Variants of a minibinder against a clostridial glucose PTS IIA component

The target was the IIA component of a glucose-subfamily phosphotransferase system (PTS) from Clostridia, or possibly one domain of it. The site under study combined a largely hydrophobic face of β-strands with neighbouring loops and short helices that carried both nonpolar and charged side chains.

Target sequence: MFEFLKKKVVAPDDVLAAPIKGMAVPSSSINDPTFGQEMLGKGMAIEPSEGKLYSPIDGSVAVVIDTKHALSIVSDNGAEILMHVGLDTVKLKGKYFTPKVSVGDKVKKGDLILEFDIDALKGEGFDVITPIIICNSDIYKEVKTNVGQEVSVGDTIIELTK

Starting binder, 91 residues: MKKVKLTLEERFAVATAYDSWDDPDDLINPEVDDDGNVRAELKVNDQTFEVDMYPEDGKLIIDLNNVNKGSSLRLAVGLEDGKLELERLDQ

Backbone model:
């Protein structure tokens, strides 16, 4: 008598939602060698249309940099995610950035984690492109990015498979 | 091709240091000596990194000392034919 074998739906180990509304672009579009050449890990970027950043996944806040323009989340499954608002925005020394979370906070996908004055950043001549980097991308067989279209908060942008 | 293993805090520190080489005032208490070497601090969360940056053999050397954990990291960062190369020197 055969046991009935259940079909197992194979899913990625982690799925990241777009943390910000805008145009999803490949890492190579980033005019900064640190991000554009993936020195910090594989990923992509969003050219944002709004100044609100949301958690891409369930996890914990691991880093909020002193100048408030970048933060990272470690997902419940161990993905190390860096989000960096704009290029050269360290020069603002936290001006125009308002974190909504602190290191150690638990977050769910879709929680607001950072607000920034996108019009002020653009008005001062900053590129607001926002890299989204998987810092431990070496542990994954595949980092699948969904780029080349407009995304809304919640749309899938990255799938991680070990 | 070998990849350099860094903690999350180290990745933020390296990115901040590298991006600040051409404008050390982005760092904390920056000092630039007569040879153009940079000494400064940066913070990631509750950790303070002492930073020393200097050019050597066409590369930028970045020395980071995590004061709170007592760990250190020395990297060489350079461009070869327009490609960024990163090498850890303290292994």
């Amino acid at each position: 008598m055969f046991e009935f074998l259940k079909k197992k739906v194979v899913a990625p180990d982690d799925v990241l939602a777009a943390p910000i509304k805008g145009m999803a672009v490949p890492s190579s579009s980033i005019n900064d060698p640190t991000f554009g050449q993936e020195m910090l890990g594989k990923g992509m970027a969003i050219e944002p249309s709004e100044g609100k950043l949301y958690s891409p996944i369930d996890g914990s806040v691991a880093v909020v940099i002193d100048t408030k323009h970048a933060l990272s989340i470690v997902s419940d499954n161990g993905a190390e995610i860096l989000m960096h608002v704009g290029l050269d925005t360290v020069k603002l020394k936290g001006k125009y950035f308002t974190p909504k979370v602190s290191v150690g906070d638990k977050v769910k996908k879709g929680d607001l984690i950072l607000e920034f004055d996108i019009d002020a950043l653009k008005g001062e001549g900053f590129d607001v492109i926002t890299p989204i980097i998987i810092c431990n991308s070496d542990i994954y067989k595949e980092v699948k990015t969904n780029v080349g279209q407009e995304v809304s908060v919640g749309d899938t942008i990255i799938e991680l498979t070990k | 091709m070998k990849k350099v293993k860094l903690t999350l805090e180290e990745r933020f520190a390296v990115a901040t240091a590298y991006d600040s080489w051409d404008d050390p005032d982005d760092l904390i208490n920056p000092e630039v000596d007569d040879d153009g070497n940079v000494r400064a601090e940066l913070k990631v969360n509750d950790q303070t990194f002492e930073v020393d940056m200097y050019p050597e053999d066409g590369k930028l050397i970045i020395d980071l000392n995590n004061v709170n954990k007592g760990s250190s990291l020395r990297l060489a960062v350079g461009l070869e034919d327009g490609k960024l190369e990163l090498e850890r020197l303290d292994q």

All structures and binding effects described here, however plausible, were computed rather than measured.

In the starting model, the binder's first helix set F12 on the target's strands, with L8 and R11 beside target C135 and D19 near target D32. Binder loop residues D23 and D26 paired with target K91, binder N45 reached the backbone of target A62 and V64, and binder L84 lay against target P33, Q37 and M39. Every change was made in the binder, and each mutant was compared with the reference, meaning the best design so far.

R11→M had no predicted consequence for complex formation, and the starting design remained the reference. From the first helix, the arginine had hydrogen-bonded to the backbone of target L40 and C135. Methionine gave up those bonds but rested against both residues, so nonpolar contact may have made up for the polar contact lost.

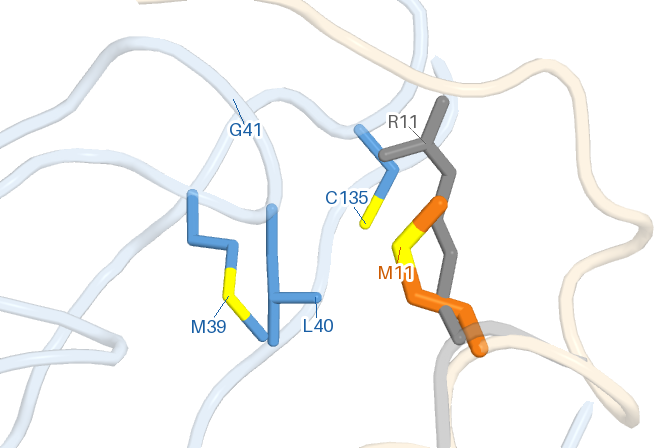
R11→M beside target M39, L40, G41 and C135, with the old side chain in gray, the new one in orange and target residues in blue. These views use one predicted model apiece and draw its polar contacts as dashes; a bond that most other predictions lack is treated as absent in the text.

Compared with the reference, the binder carrying L8→Y + L84→S showed about the same predicted affinity, and it was not kept. Tyrosine left target C135, met target A62 and V74, and hydrogen-bonded to target E80. Serine, in the sixth strand, retained the backbone bond to target Q37 and contact with M39. Elsewhere, binder V14 and Y18 gained contacts while binder D23 lost its salt bridge, so gains and losses may have cancelled.

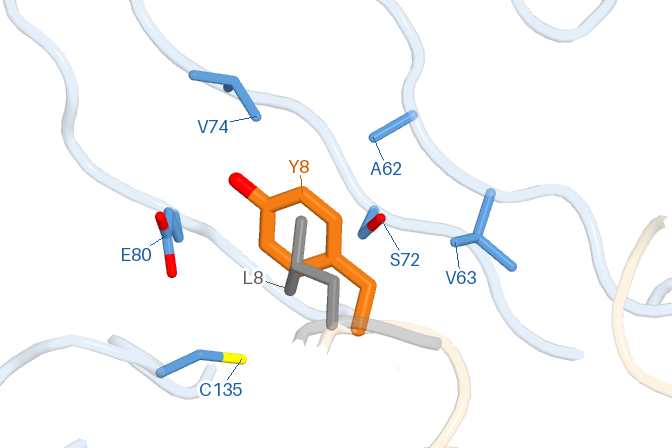
L8→Y among target A62, V63, S72, V74, E80 and C135.

Given L8→S + N45→L, binding was expected to diminish, and the pair was dropped. The mutant could not be placed on the target with confidence, leaving its contacts unknown. Serine offered less surface than the leucine that had touched target E80 and C135, and leucine lacked the amide that had bonded to the backbone of target A62 and V64. Either change could have been responsible.

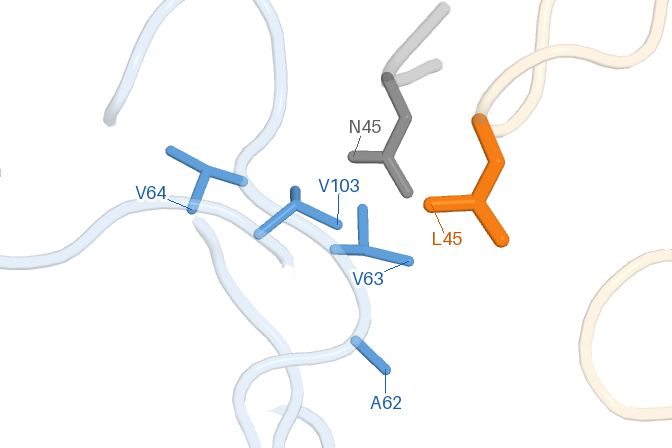
N45→L near target A62, V63, V64 and V103.

K83→R yielded a binder modelled to grip the target about as firmly as the reference, so lysine stayed. Both side chains only grazed target Q37 from the sixth strand, which probably left little for an exchange of positive residues to affect.

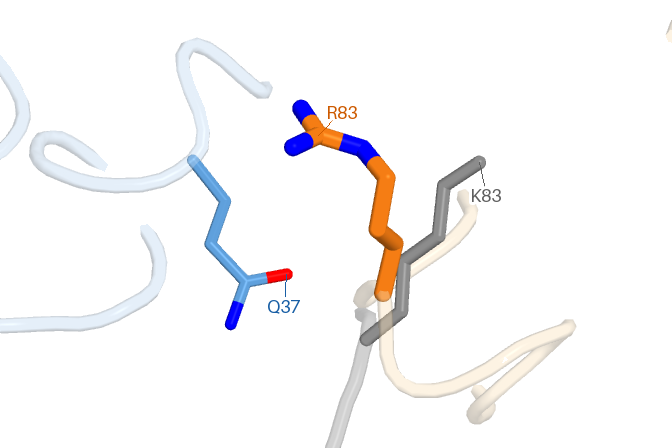
K83→R next to target Q37.

In silico, the affinity of the A15→W mutant was on par with the reference, which stood. Alanine in the first helix had scarcely reached target T34 and L40, whereas tryptophan lay against both and against target F35 and H84. However, binder D19 now also sat near the like charge of target D88, which may have offset the added packing.

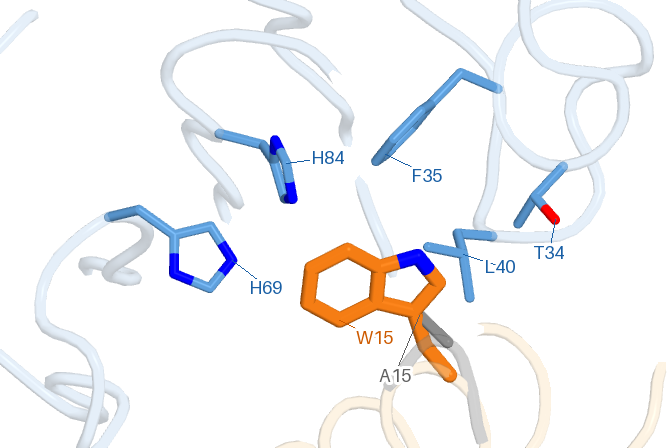
A15→W with target T34, F35, L40, H69 and H84.

For D19→Q, the predicted consequence was a gain in complex formation, and this mutant became the reference. Aspartate in the first helix had held a negative charge close to target D32. Neutral glutamine hydrogen-bonded to that same residue, apparently turning a repulsion into an attraction.

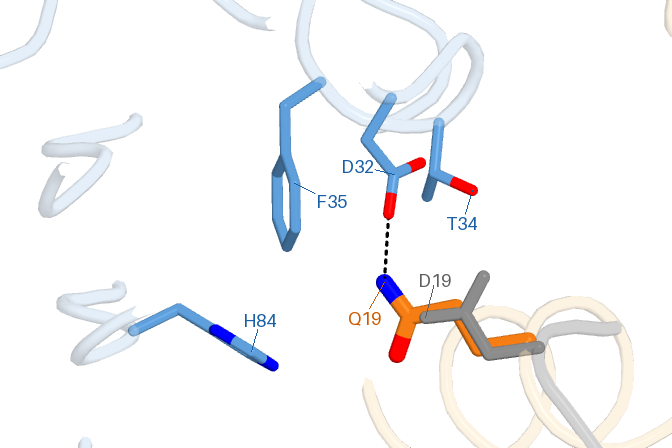
D19→Q facing target D32, T34, F35 and H84.

Against this new reference, the binder carrying L8→F + L84→F lost predicted affinity and was set aside. Binder L8 had been resting on target V63, S72 and C135, and the ring kept V63 but shifted toward A62, V74 and E80. Binder F84 kept the leucine's neighbours but lost the backbone bond to target Q37, and binder D26 lost its salt bridge to target K91. Extra bulk may have disturbed the fit, though neither ring could be singled out.

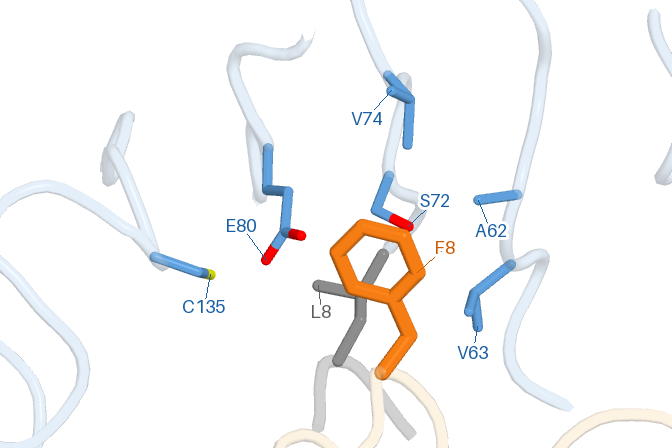
L8→F among target A62, V63, S72, V74, E80 and C135.

With Q19→R, weaker binding was expected, and glutamine was retained. Arginine replaced the hydrogen bond to target D32 with salt bridges to target D32 and D88. These favourable-looking contacts did not explain the result, although the cost of stripping water from a long, charged side chain was one possibility.

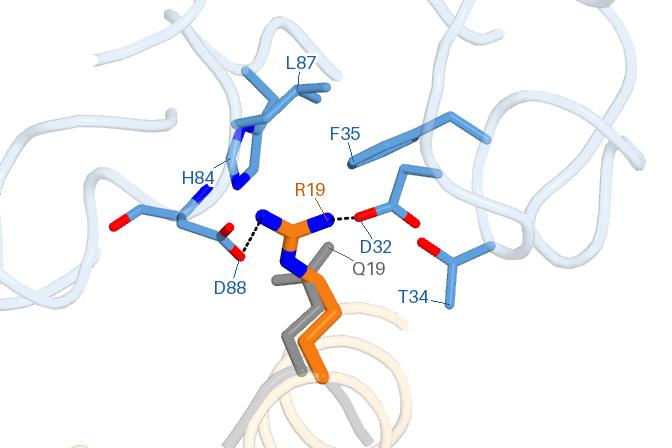
Q19→R with target D32, T34, F35, H84, L87 and D88.

K5→H gave a binder predicted to hold the target about as firmly as the reference, and it was not carried forward. Neither residue made a lasting target contact from this loop near the binder's N-terminus.

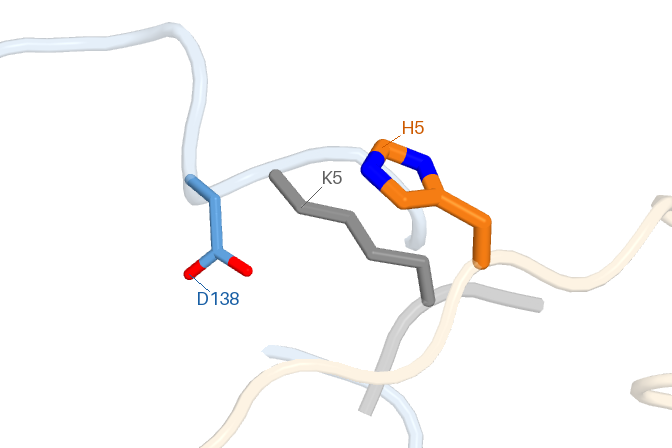
K5→H shown with target D138.

The computed affinity of L8→Y + D23→W fell far below that of the reference, and both changes were discarded. No reliable bound arrangement emerged. The changes removed the leucine lying on target V63, S72 and C135 and the loop aspartate paired with target K91. Tyrosine had been tolerated earlier, which cast some suspicion on tryptophan, but that had been in another background and with another partner.

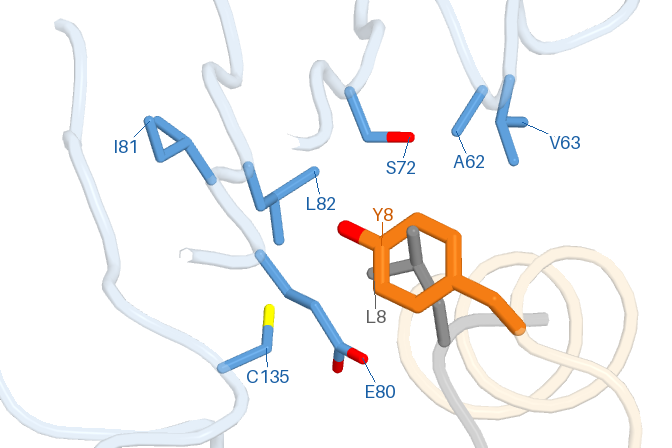
L8→Y with target A62, V63, S72, E80, I81, L82 and C135.

K2→G made no appreciable difference to predicted complex formation, leaving the reference in place. Lysine in the N-terminal loop had no stable partner, and glycine merely brushed target D138, consistent with a position at the fringe of the interface.

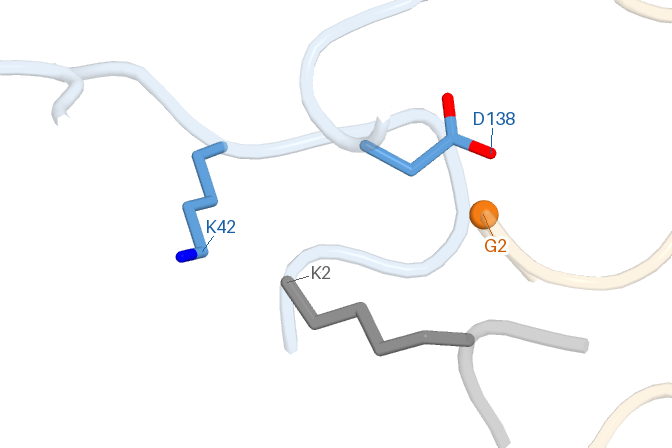
K2→G shown with target K42 and D138.

Relative to the reference, the binder carrying L84→A showed a large gain in predicted affinity and took its place, with Q19 retained. Alanine no longer packed against target Q37 but preserved the backbone bond to it and still touched target P33 and M39. In the first helix, binder R11 and V14 gained packing with target L40, and V14 also reached target T34. The smaller side chain may have let the binder settle more favourably, outweighing losses that included the salt bridge from binder D23 to target K91.

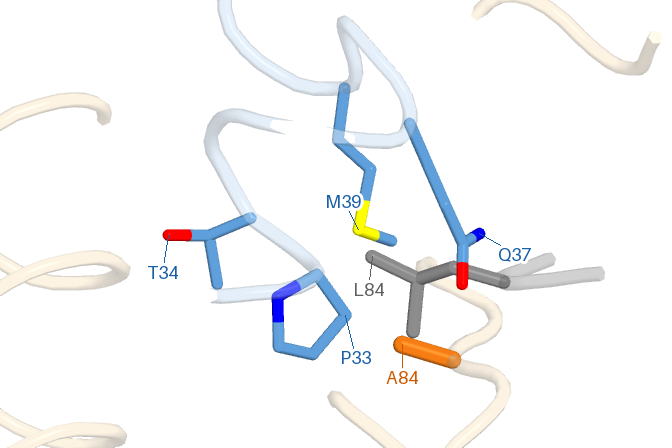
L84→A beside target P33, T34, Q37 and M39.

Given Q19→T + A84→M, binding was expected to be greatly diminished, and the reference held. By now binder Q19 was hydrogen-bonding to target H84 and the backbone of D88. The shorter threonine instead bonded to the D88 side chain and touched target V90. Methionine restored bulk to the sixth strand and reached target T34, while binder V14, A15 and L75 lost their respective contacts with target T34, F35 and M39. This fitted a preference for a small residue at binder position 84, but the two effects were not separated.

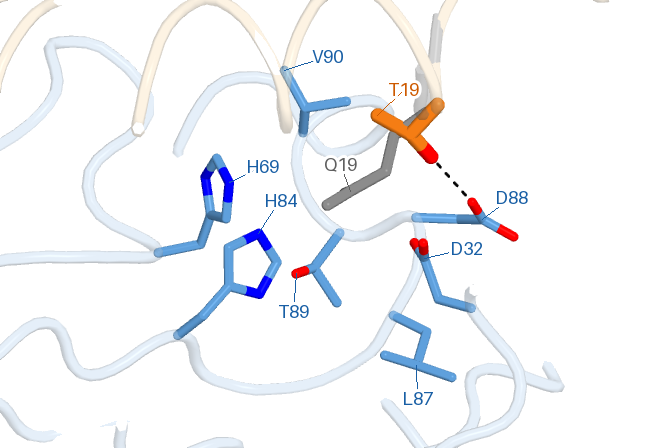
Q19→T among target D32, H69, H84, L87, D88, T89 and V90.

D26→Y yielded a binder modelled to grip less firmly than the reference, and it was not kept. Tyrosine lay along target K91 and K93 but could not form the aspartate's salt bridge to K91. Backbone hydrogen bonds from binder Q19 to target K91 and from binder D25 to target K93 also disappeared, suggesting that the large ring had displaced this loop.

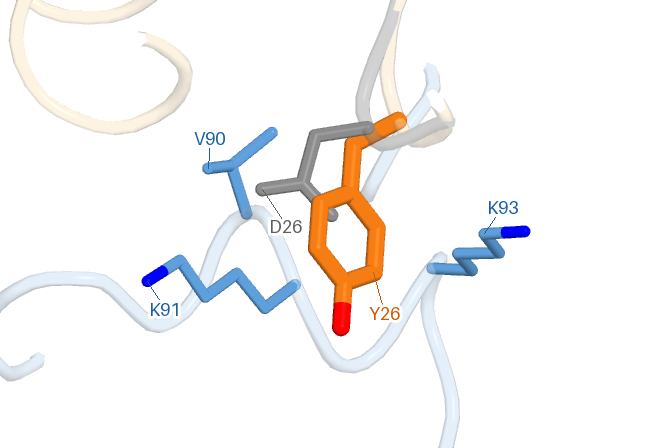
D26→Y near target V90, K91 and K93.

In silico, the affinity of Q19→H + N45→Q declined steeply from the reference, and neither change was adopted. Histidine hydrogen-bonded to target D32 and D88 but lacked glutamine's bond to target H84. In the binder loop, the longer Q45 still touched target V63 but no longer bonded to the backbone of target A62. Binder V14 and A15 again came away from target T34 and F35. Poorer seating was a plausible cause, with each change's share unknown.

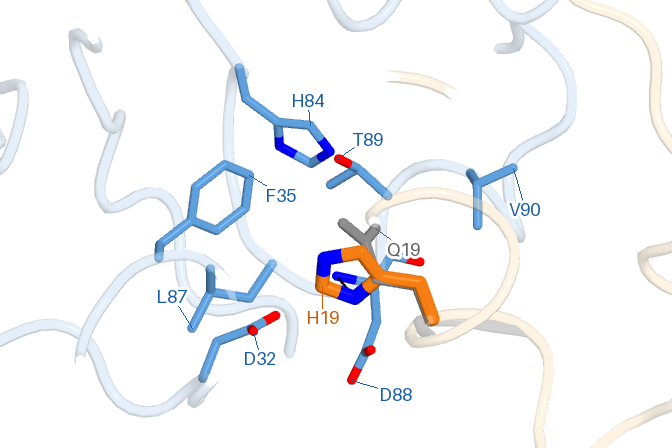
Q19→H among target D32, F35, H84, L87, D88, T89 and V90.

The predicted consequence of A15→V + D26→A was a gain in complex formation, and both changes entered the reference. Where binder A15 had touched only target F35, valine also reached L40 and H84. Binder A26 gave up the salt bridge to target K91 and lay against V90 and K93, while binder Q19 regained its bond to target D32. Compact nonpolar packing seemed to suit both places, though neither change was tested alone.

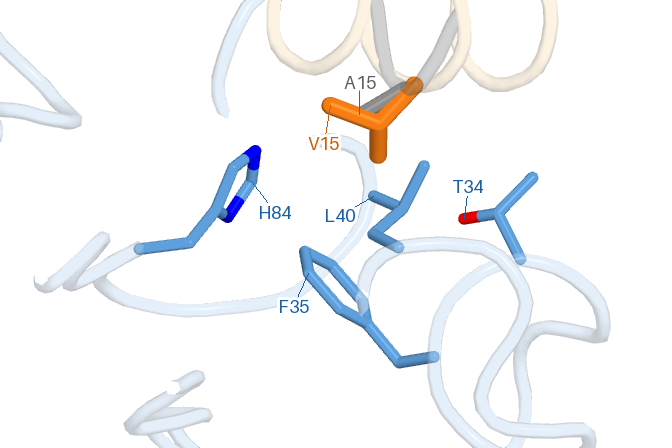
A15→V facing target T34, F35, L40 and H84.

Compared with that reference, the binder carrying F12→H showed essentially no change in predicted affinity, and phenylalanine stayed. The phenyl ring had covered target V63, I65, A70, L71, S72 and L82. Histidine lost I65, hydrogen-bonded to S72 and kept the rest, so a smaller, more polar ring appeared able to do similar work.

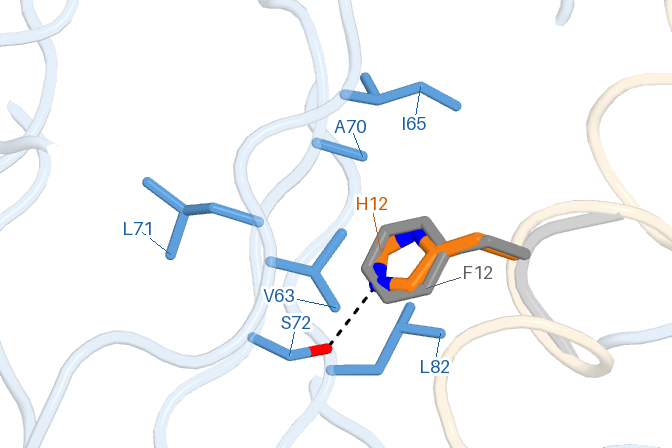
F12→H over target V63, I65, A70, L71, S72 and L82.

With F12→V, binding was expected to weaken, and the change was rejected. Of the patch under the ring, valine reached only target I65. Taken with the histidine result, this suggested that a short, branched side chain could not span the gap from the helix to the target's strands.

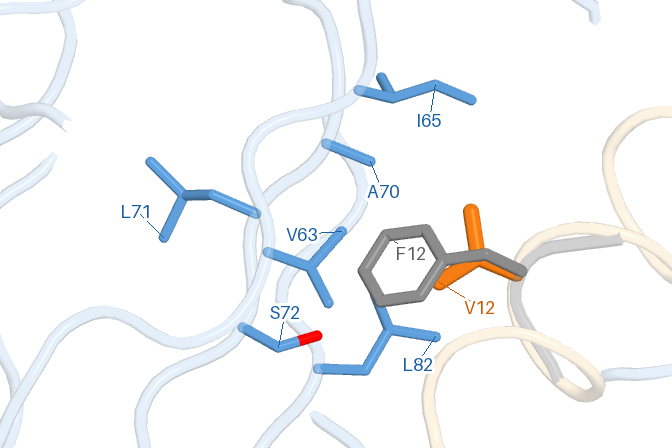
F12→V over target V63, I65, A70, L71, S72 and L82.

The best design overall carried A15→V + D19→Q + D26→A + L84→A. Its predicted binding ranked far above that of the start, and its interface was modelled with confidence.

Final binder sequence: MKKVKLTLEERFAVVTAYQSWDDPDALINPEVDDDGNVRAELKVNDQTFEVDMYPEDGKLIIDLNNVNKGSSLRLAVGLEDGKAELERLDQ

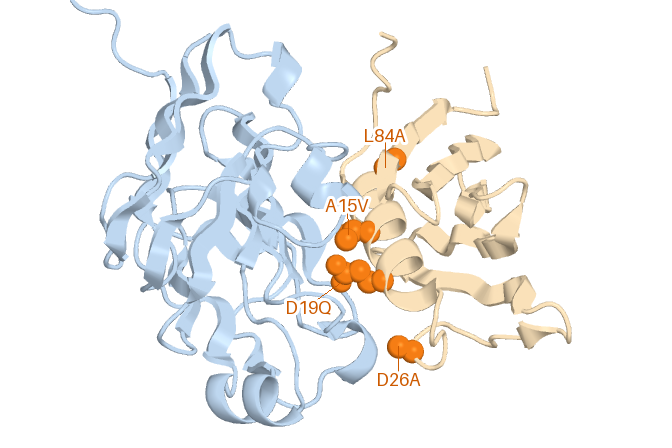
The whole final complex, with the target in pale blue, the binder in pale orange and side chains that differ from the start as orange spheres.

Overall, the predictions favoured a binder whose first helix carried most of the interface. At binder position 12 they preferred a ring, phenylalanine or histidine, over the target patch around V63, A70 and L82. Position 11 accepted arginine or methionine against target L40 and C135, and nothing tried improved on leucine at position 8, although it was only changed in pairs. Beside the acidic target D32 and D88, neutral glutamine at position 19 outranked both aspartate and arginine. Valine at position 15, against target F35, L40 and H84, was favoured jointly with alanine at loop position 26, against target V90 and K93.

Away from the helix, the predictions favoured alanine at binder position 84, touching target M39 with its backbone bonded to Q37. They also gave tentative support to keeping binder N45 on the backbone of target A62, since both double mutants that replaced it ranked lower. They argued against a short side chain at binder position 12, a charge at 19, tyrosine at 26 and bulky residues at 84, and were indifferent to the changes tried at 2, 5 and 83. Added salt bridges or a larger side chain did not by themselves ensure better predicted binding, which seemed to depend more on how the whole binder sat against the target.